# Nanobody mutations at the interface with NADH-quinone oxidoreductase subunit E

The target was NADH-quinone oxidoreductase subunit E from Phyllobacteriaceae.

Target sequence: MSDVAAPVVETKPTTDRAQKPAAEPTTIAPEDFRKPSAIAKPAEADDLKLISGVGPRIEGVLHSLGIYTFAQIAEWQAPEIAWVDDYLNFRGRVARDNWIAQAGALADGGLEEYQRRFGKSPR

Starting nanobody, numbered sequentially along the chain: QVQLVESGGGLVQAGGSLRLSCAASGISVSSVIMAWYRQDPGKQRALVARIFRKGDTDYDDSVKGRFTISRDNAKNTVHLQMNSLKPEDTAVYYCNAMDLEGDGEYWGQGTQVTVSS

Modelled complex:
């Protein structure tokens, strides 16, 4: 790497890149993390604990951030995921526990769709 | 092992001030959510104040403007400055630590605050 014939001037970085996700360090700088959009508490919040890896304590904190529905979580992109992991001192827990795909299934078709995609009921 | 030890409680007259301290060991106060709860006799514990990893804070409406939670990372302690105390603030105050990555929640044994009129 350091002897990439660098005289010069190619780039590096190039920036662009292209994206080789396996070889790159974190692709989002902390300044680019994005706090997920919040909503007011709805009359009927979703039971976020149906997402495997989300327990009562995490649900309570998500509520304090204005996160109440599967649809909200399902729309998170990498900037929001990074923000949440950083804010809660996770070491990649959102991706490791696969929150986005589970929330998507629950938002798209509830328990039946979750069971179809994951082969089991939520706990 | 995680331990939380509260101190600074006592008897004070209405309008007075107290500063509670929570010394933590086995966990870093900068990596978790730290909070103070209080419990009146016969009631459930209620959140008073908390401080998140990034330093932002959240307070129960009944104490806003009177109580301030703060954190000293070098001493691994959390404090609750309680000003303009009222008899309604009489309770056992508990320090709480919540480690969401590790699914851990820890409590101190509590410190009594008694506000007399």
């Amino acid at each position: 790497m350091s002897d990439v014939a660098a005289p010069v001037v190619e780039t590096k970085p190039t920036t662009d890149r292209a994206q080789k996700p396996a070889a790159e360090p974190t692709t989002i700088a902390p300044e680019d993390f994005r706090k997920p959009s919040a909503i007011a508490k709805p009359a009927e919040a979703d039971d976020l604990k149906l997402i495997s890896g989300v327990g009562p304590r995490i649900e309570g904190v998500l509520h304090s951030l204005g996160i109440y529905t599967f649809a909200q979580i399902a729309e998170w992109q990498a900037p929001e995921i990074a923000w949440v992991d950083d804010y809660l001192n996770f070491r990649g827990r959102v991706a490791r526990d696969n929150w986005i795909a589970q929330a998507g299934a629950l938002a798209d078709g509830g328990l039946e769709e979750y069971q179809r995609r994951f082969g089991k009921s939520p706990r | 092992q995680v331990q939380l030890v509260e101190s600074g409680g006592g008897l004070v007259q209405a309008g007075g001030s107290l500063r509670l301290s929570c010394a933590a060991s086995g966990i870093s106060v900068s990596s978790v959510i730290m909070a103070w709860y209080r419990q009146d006799p016969g009631k459930q514990r209620a959140l008073v104040a908390r401080i998140f990893r990034k330093g932002d804070t959240d307070y129960d409406d009944s104490v806003k403007g009177r109580f301030t939670i703060s954190r000293d990372n070098a001493k691994n302690t959390v404090h609750l400055q309680m000003n303009s105390l009222k008899p309604e603030d009489t309770a056992v105050y508990y320090c709480n630590a919540m480690d969401l990555e590790g699914d851990g929640e820890y409590w101190g044994q509590g410190t009594q605050v008694t506000v007399s009129s």

All structures and binding effects were computed predictions, and none was measured.

## CDR2 and CDR3

Carrying the binder mutations Arg53 to Asn and Lys54 to Phe, the complex was predicted to be far less stable than the reference (the best design so far, initially the starting nanobody). Both original CDR2 residues formed salt bridges with target Asp86. Neither replacement was charged, so lost attraction may have contributed, but the mutant could not be placed reliably.

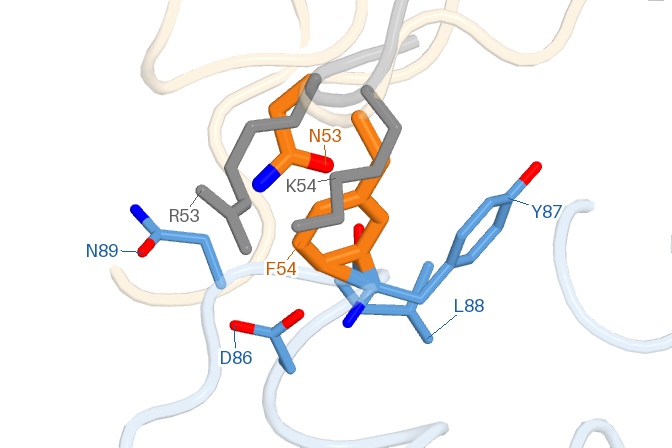
Arg53 to Asn and Lys54 to Phe near target Asp86 and Tyr87, with old side chains gray, new ones orange and target residues blue. Throughout, dashed lines are the polar contacts of just the one model drawn; only those that persist from model to model count as bonds in the text.

The binder bearing Leu100 to Ile and Asp103 to Ser was predicted to engage the target much less tightly than the reference. In CDR3, Leu100 had nestled among target Arg57, Ile58, Val61, Leu88 and Phe90, while Asp103 paired with target Arg93. The mutations altered branching and removed a charge, and the resulting binding geometry was uncertain.

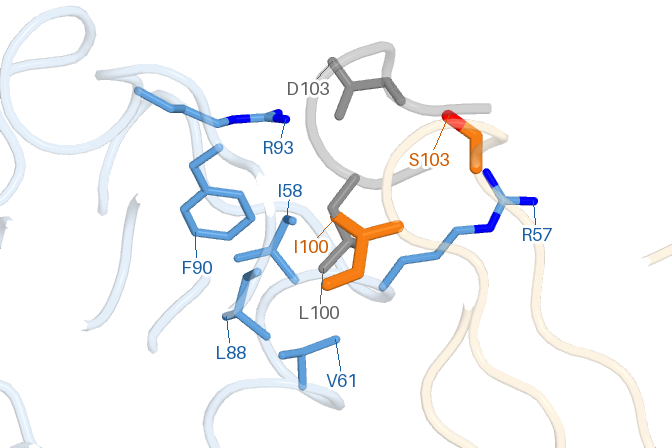
Leu100 to Ile and Asp103 to Ser near target Ile58, Phe90 and Arg93.

The mutant with Arg53 to Asn and Leu100 to Trp bound far more weakly than the reference in the model. Asn53 lost the bridge to target Asp86. Trp100 still touched target Ile58 and Phe90 but not the leucine's other packing partners, suggesting that its large ring fitted poorly.

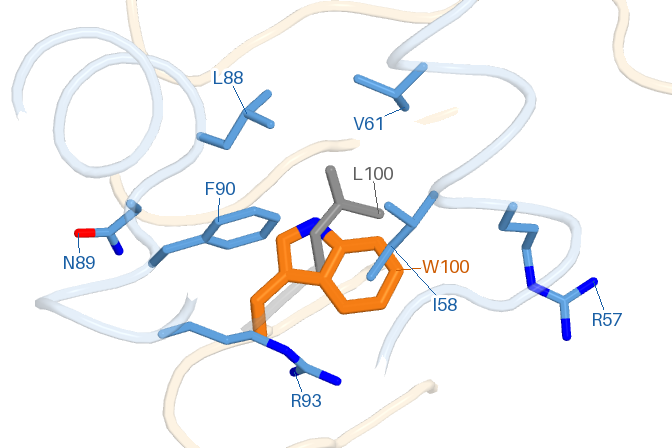
Leu100 to Trp near target Ile58, Val61 and Phe90.

Taken together, Asp56 to Met and Glu101 to Gly were predicted to disfavor binding strongly. Met56, in CDR2, stayed against target Tyr87 but lost the hydrogen bond to it. Gly101 gave up salt bridges to target Arg91 and Arg96. A new bridge from binder Asp99 to Arg91 apparently did not compensate.

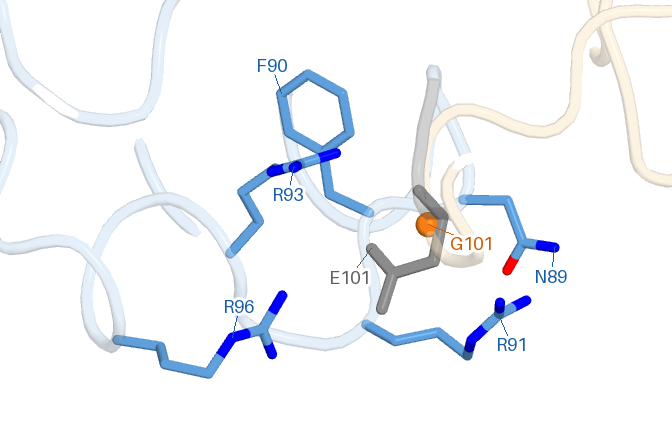
Glu101 to Gly near target Arg91, Arg93 and Arg96.

## Position 100 and its surroundings

For Leu100 to Val with Glu101 to Leu, predicted binding was much lower. Valine shortened the side chain that had reached the target's hydrophobic patch, and leucine removed a charge facing its arginines. Either could have mattered, as no dependable arrangement emerged.

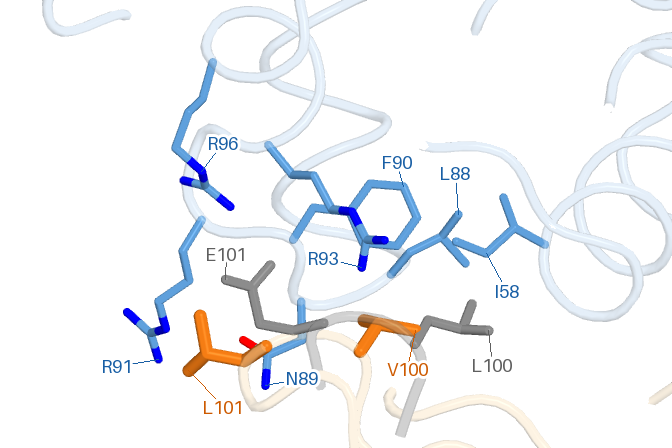
Leu100 to Val and Glu101 to Leu near target Phe90, Arg91 and Arg96.

With Phe52 to Met and Leu100 to Tyr, interaction with the target was expected to be strongly disfavored. Met52 preserved the CDR2 contact with target Tyr87 and added Val61. Tyr100 lost target Arg57 and Val61, along with the backbone hydrogen bond to Arg93, so its ring may have displaced the loop.

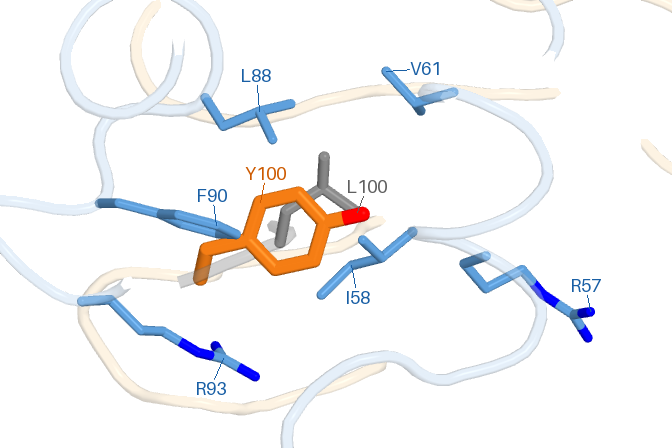
Leu100 to Tyr near target Val61, Phe90 and Arg93.

Carrying Phe52 to Tyr and Leu100 to His, the modelled complex appeared far less stable than the reference. Both mutations added polar groups where nonpolar side chains had met the target, at Tyr87 and around Phe90 respectively. The mutant's position was too uncertain to reveal the cause.

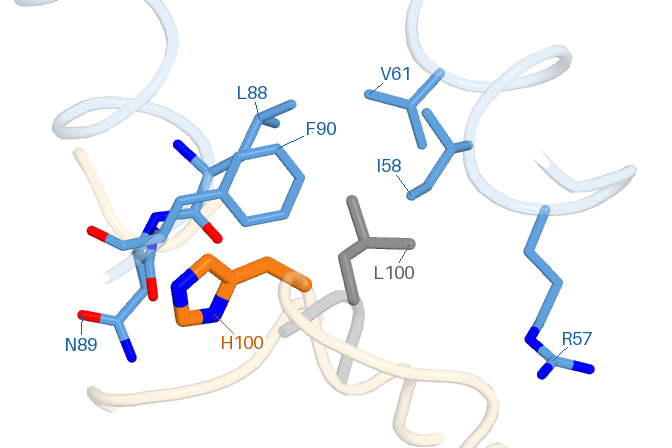
Leu100 to His near target Ile58, Leu88 and Phe90, with the mutant superimposed on the reference pose.

The binder bearing Arg50 to His and Leu100 to Tyr was predicted to bind much less tightly. Arg50, in CDR2, had only grazed target Ser64, and no trustworthy placement was found. A second setback with Tyr100 cast suspicion on the ring without isolating its effect.

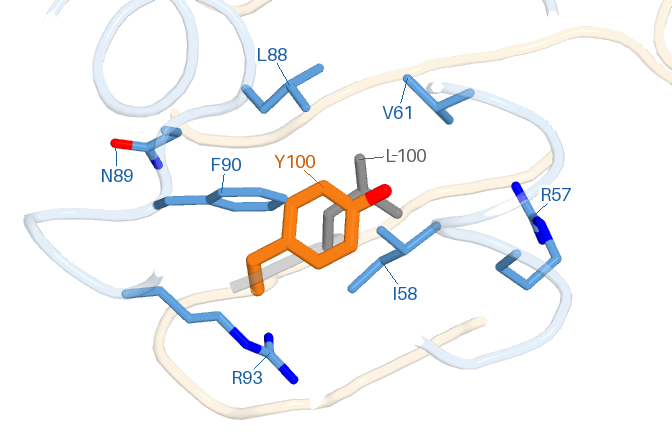
Leu100 to Tyr near target Ile58, Leu88 and Phe90.

## Contacts across the three loops

The mutant with Asp56 to Asn and Gly104 to Ala engaged the target far more weakly in the prediction. Asp56 had hydrogen-bonded to target Tyr87, whereas Gly104 made no lasting contact. A neutral amide might accept that bond less well, and alanine might restrict CDR3, but the structure was too uncertain to tell.

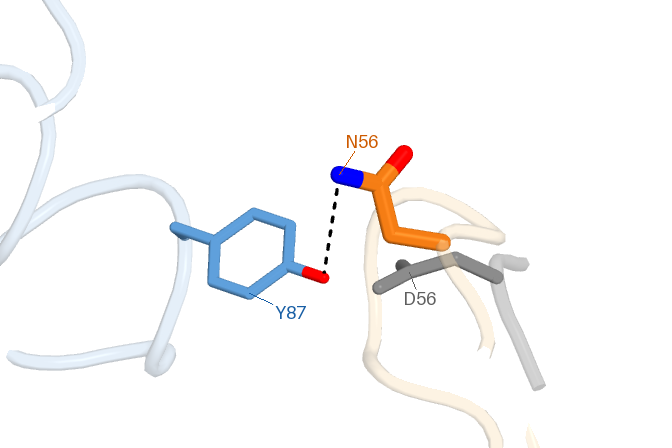
Asp56 to Asn beside target Tyr87.

Together, Ile33 to Val and Glu101 to Asp appeared to disfavor modelled binding strongly. The shorter CDR1 residue no longer reached target Val61. Asp101 kept both salt bridges, but binder Leu100 lost contact with target Arg57 and Ile58. Looser packing was thus a likelier explanation than charge.

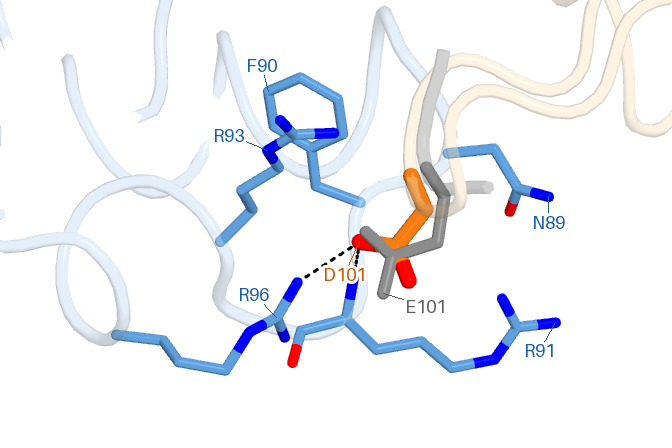
Glu101 to Asp near target Arg91, Arg93 and Arg96.

For Arg53 to Gly with Met98 to Leu, predicted binding was higher, and this mutant became the reference. Gly53 surrendered the contacts with target Asp86, showing that the arginine was dispensable here. Leu98, in CDR3, lay against target Arg57 as methionine had, and binder Arg50 gained a hydrogen bond to target Ser64. These contacts did not clearly explain the gain or assign it to either mutation.

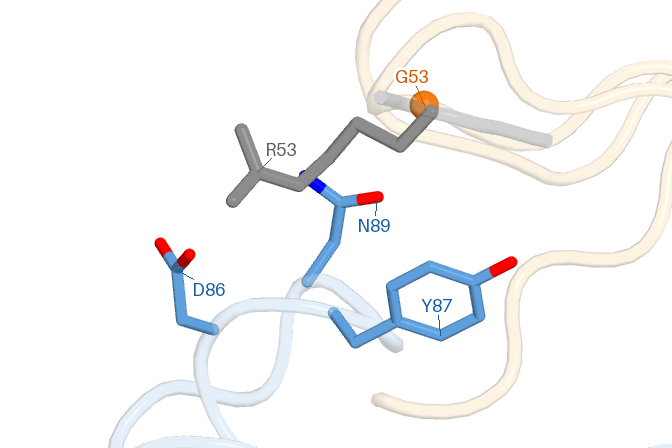
Arg53 to Gly near target Asp86, Tyr87 and Asn89.

With Ser31 to Gln and Asp56 to Lys, the interaction was expected to be much less favorable than in the new reference. Gln31, in CDR1, made a backbone hydrogen bond to target Asn89. However, Lys56 lost the hydrogen bond to target Tyr87, and binder Lys54 left that ring, possibly because the two lysines repelled each other.

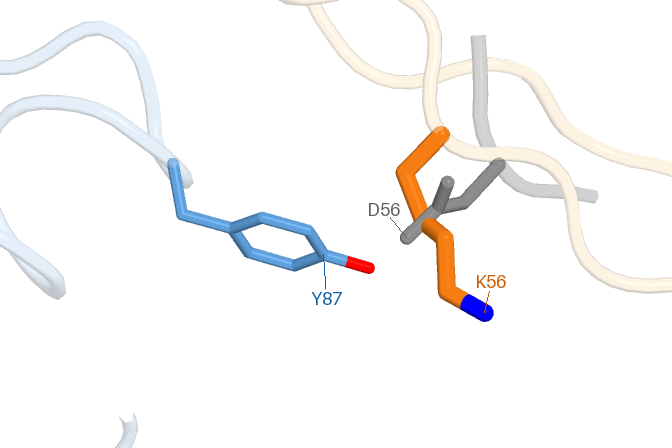
Asp56 to Lys beside target Tyr87.

Carrying Phe52 to Thr and Leu100 to Gly, the complex was computed to be far less stable. Thr52 still touched target Tyr87, though with a smaller side chain. Gly100 retained only its backbone hydrogen bond to target Arg93, probably leaving the hydrophobic patch poorly covered.

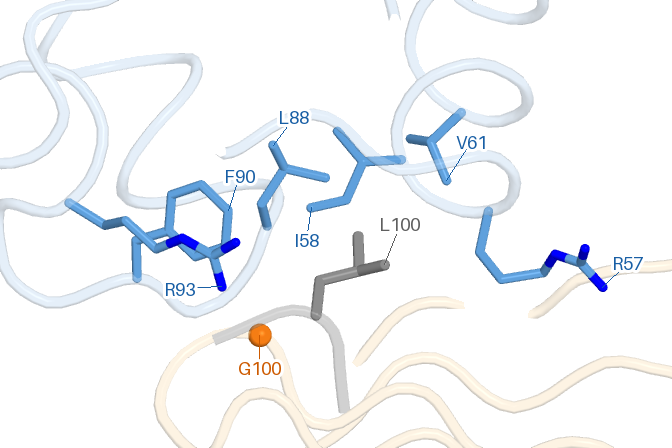
Leu100 to Gly near target Ile58, Leu88, Phe90 and Arg93.

## The CDR3 tip and the CDR2 edge

The binder bearing Leu100 to Gln and Glu101 to Asp was predicted to engage the target more tightly, and it replaced the reference. The binder shifted on the target. Gln100 lay against target Phe90 and made backbone hydrogen bonds to Arg93 and Arg96, while Asp101 kept only the Arg96 bridge. Binder Leu98 now also reached target Ile58 and Phe90, and binder Asp103 exchanged Arg93 for Arg57. This rearrangement may explain why Asp101 was accommodated here, although it had accompanied a loss when paired with Val33.

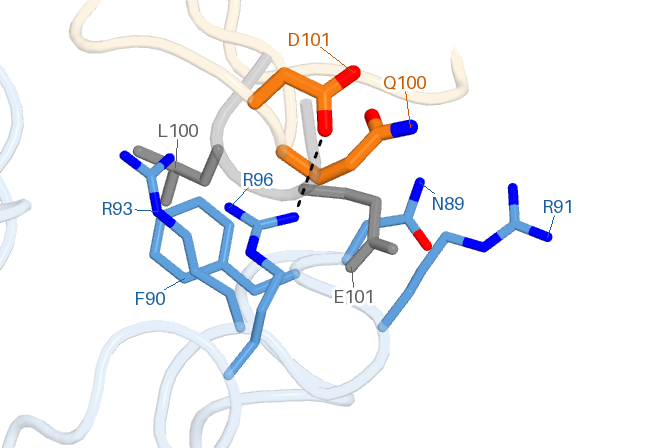
Leu100 to Gln and Glu101 to Asp near target Phe90, Arg93 and Arg96, with the old binder superimposed on the new pose.

The mutant with Arg50 to Thr and Asp101 to Tyr bound far more weakly than this reference in the model. Arg50 had come to rest against target Val61, and tyrosine could not reproduce the salt bridge to target Arg96. No reliable structure was available to separate these effects.

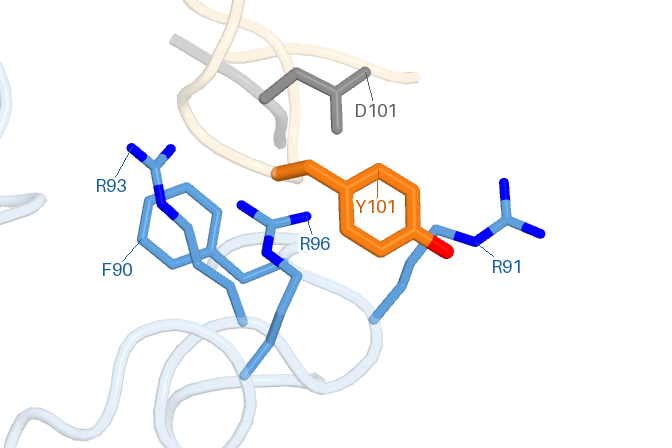
Asp101 to Tyr near target Arg91 and Arg96, with the mutant superimposed on the reference pose.

In combination, Gln100 to Glu and Asp103 to Leu were predicted to disfavor binding strongly. Asp103 had formed a salt bridge with target Arg57 and hydrogen bonds to the backbone of Gly55, Arg57 and Ile58. A leucine side chain could supply neither, a plausible cause, although the mutant's placement remained unresolved.

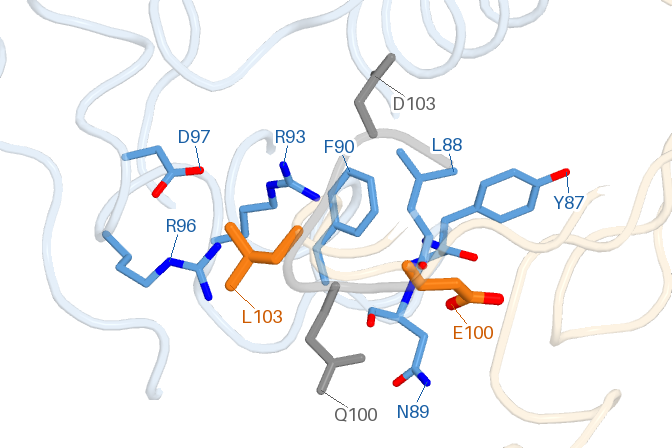
Gln100 to Glu and Asp103 to Leu near target Phe90, Arg93 and Arg96, with the mutant superimposed on the reference pose.

For Gln100 to Glu with Asp101 to Tyr, computed binding was much lower. Glu100 bridged to target Arg91 instead of touching Phe90, the Arg96 bridge disappeared, and binder Leu98 also left Phe90. Moving the acid by one position apparently did not preserve the fit.

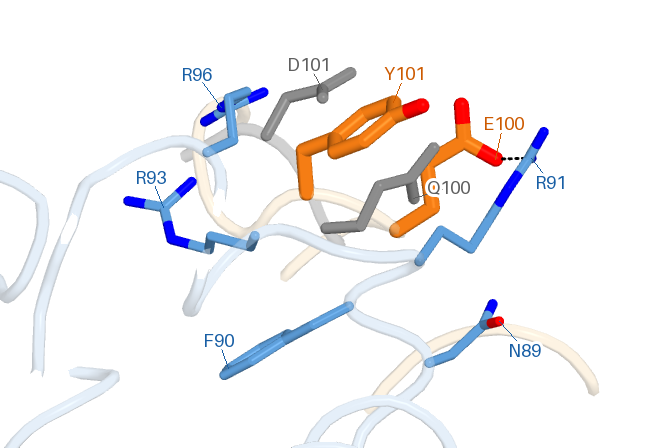
Gln100 to Glu and Asp101 to Tyr near target Phe90, Arg91 and Arg96, with the old binder superimposed on the new pose.

With Arg50 to Tyr and Asp101 to Gly, the interaction was expected to be strongly disfavored. Tyr50 touched both Val61 and Ser64 of the target. Gly101, however, lost the bridge to target Arg96, and binder Leu98 again parted from target Phe90, suggesting that the aspartate helped position the loop.

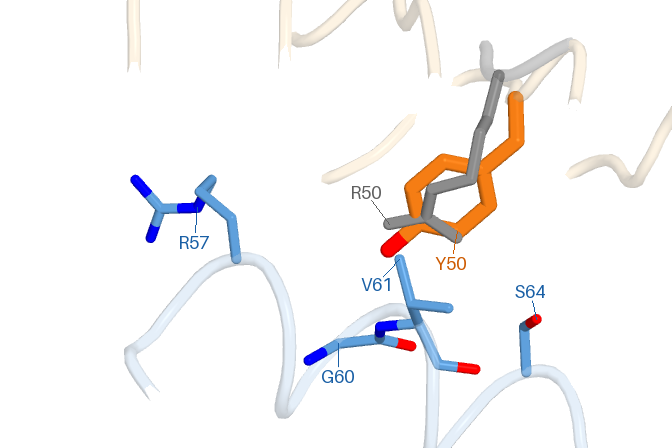
Arg50 to Tyr near target Val61 and Ser64.

Carrying Asp58 to Thr and Asp101 to Gln, the complex was predicted to be far less stable. Thr58, in CDR2, made closer contact with target Ser64, and Gln101 hydrogen-bonded to target Asn89 instead of pairing with Arg96. Binder Leu98 lost target Ile58 and Phe90. The new hydrogen bonds seemed a poor exchange for charge pairing and packing.

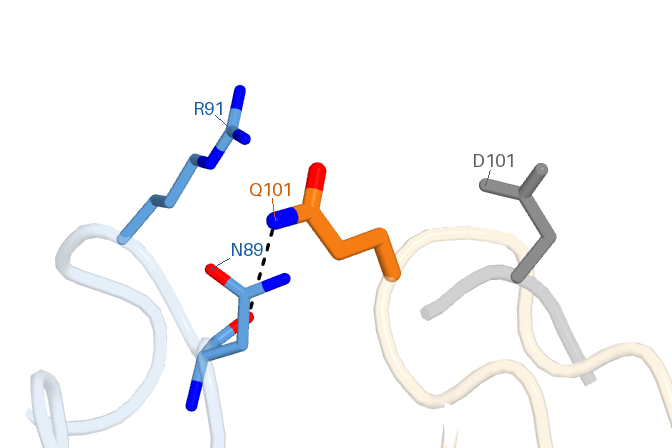
Asp101 to Gln near target Asn89 and Arg91, with the old binder superimposed on the new pose.

## The whole interface

The best design combined Arg53 to Gly, Met98 to Leu, Leu100 to Gln and Glu101 to Asp. Its interface was modelled with confidence, and its predicted binding was far better than that of the starting nanobody.

Final sequence: QVQLVESGGGLVQAGGSLRLSCAASGISVSSVIMAWYRQDPGKQRALVARIFGKGDTDYDDSVKGRFTISRDNAKNTVHLQMNSLKPEDTAVYYCNALDQDGDGEYWGQGTQVTVSS

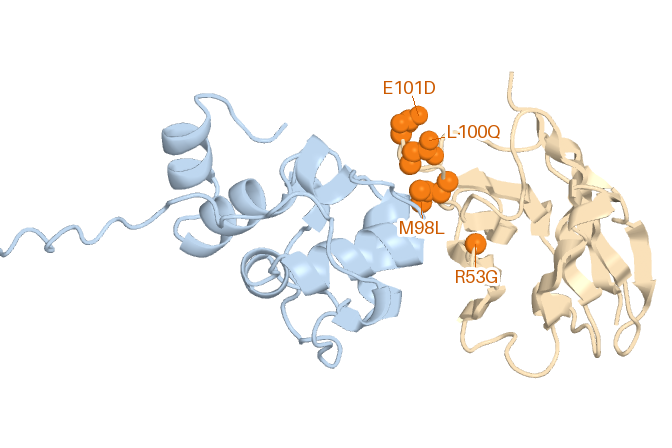
The final complex, with the target pale blue, the binder pale orange and side chains differing from the start as orange spheres.

Because mutations came in pairs, preferences at single positions remained inferences. The predictions favored a CDR3 with acids at 101 and 103, facing target Arg96 and Arg57, and leucine at 98 against target Ile58 and Phe90. At binder position 100 they favored a medium-sized side chain, leucine in the original arrangement or glutamine alongside Asp101. Rings, β-branched residues, glycine and glutamate there occurred only in poorer mutants.

Outside CDR3, the favored binder kept Ile33 and Arg50 against target Val61, aromatic Phe52 over target Val61, Tyr87 and Leu88, Lys54 paired with target Asp86, and Asp56 hydrogen-bonded to target Tyr87. Position 53 needed no side chain when Leu98 was present. Above all, the predictions argued against removing the acids at 56, 101 or 103, or giving up the packing around target Ile58 and Phe90 for scattered new contacts.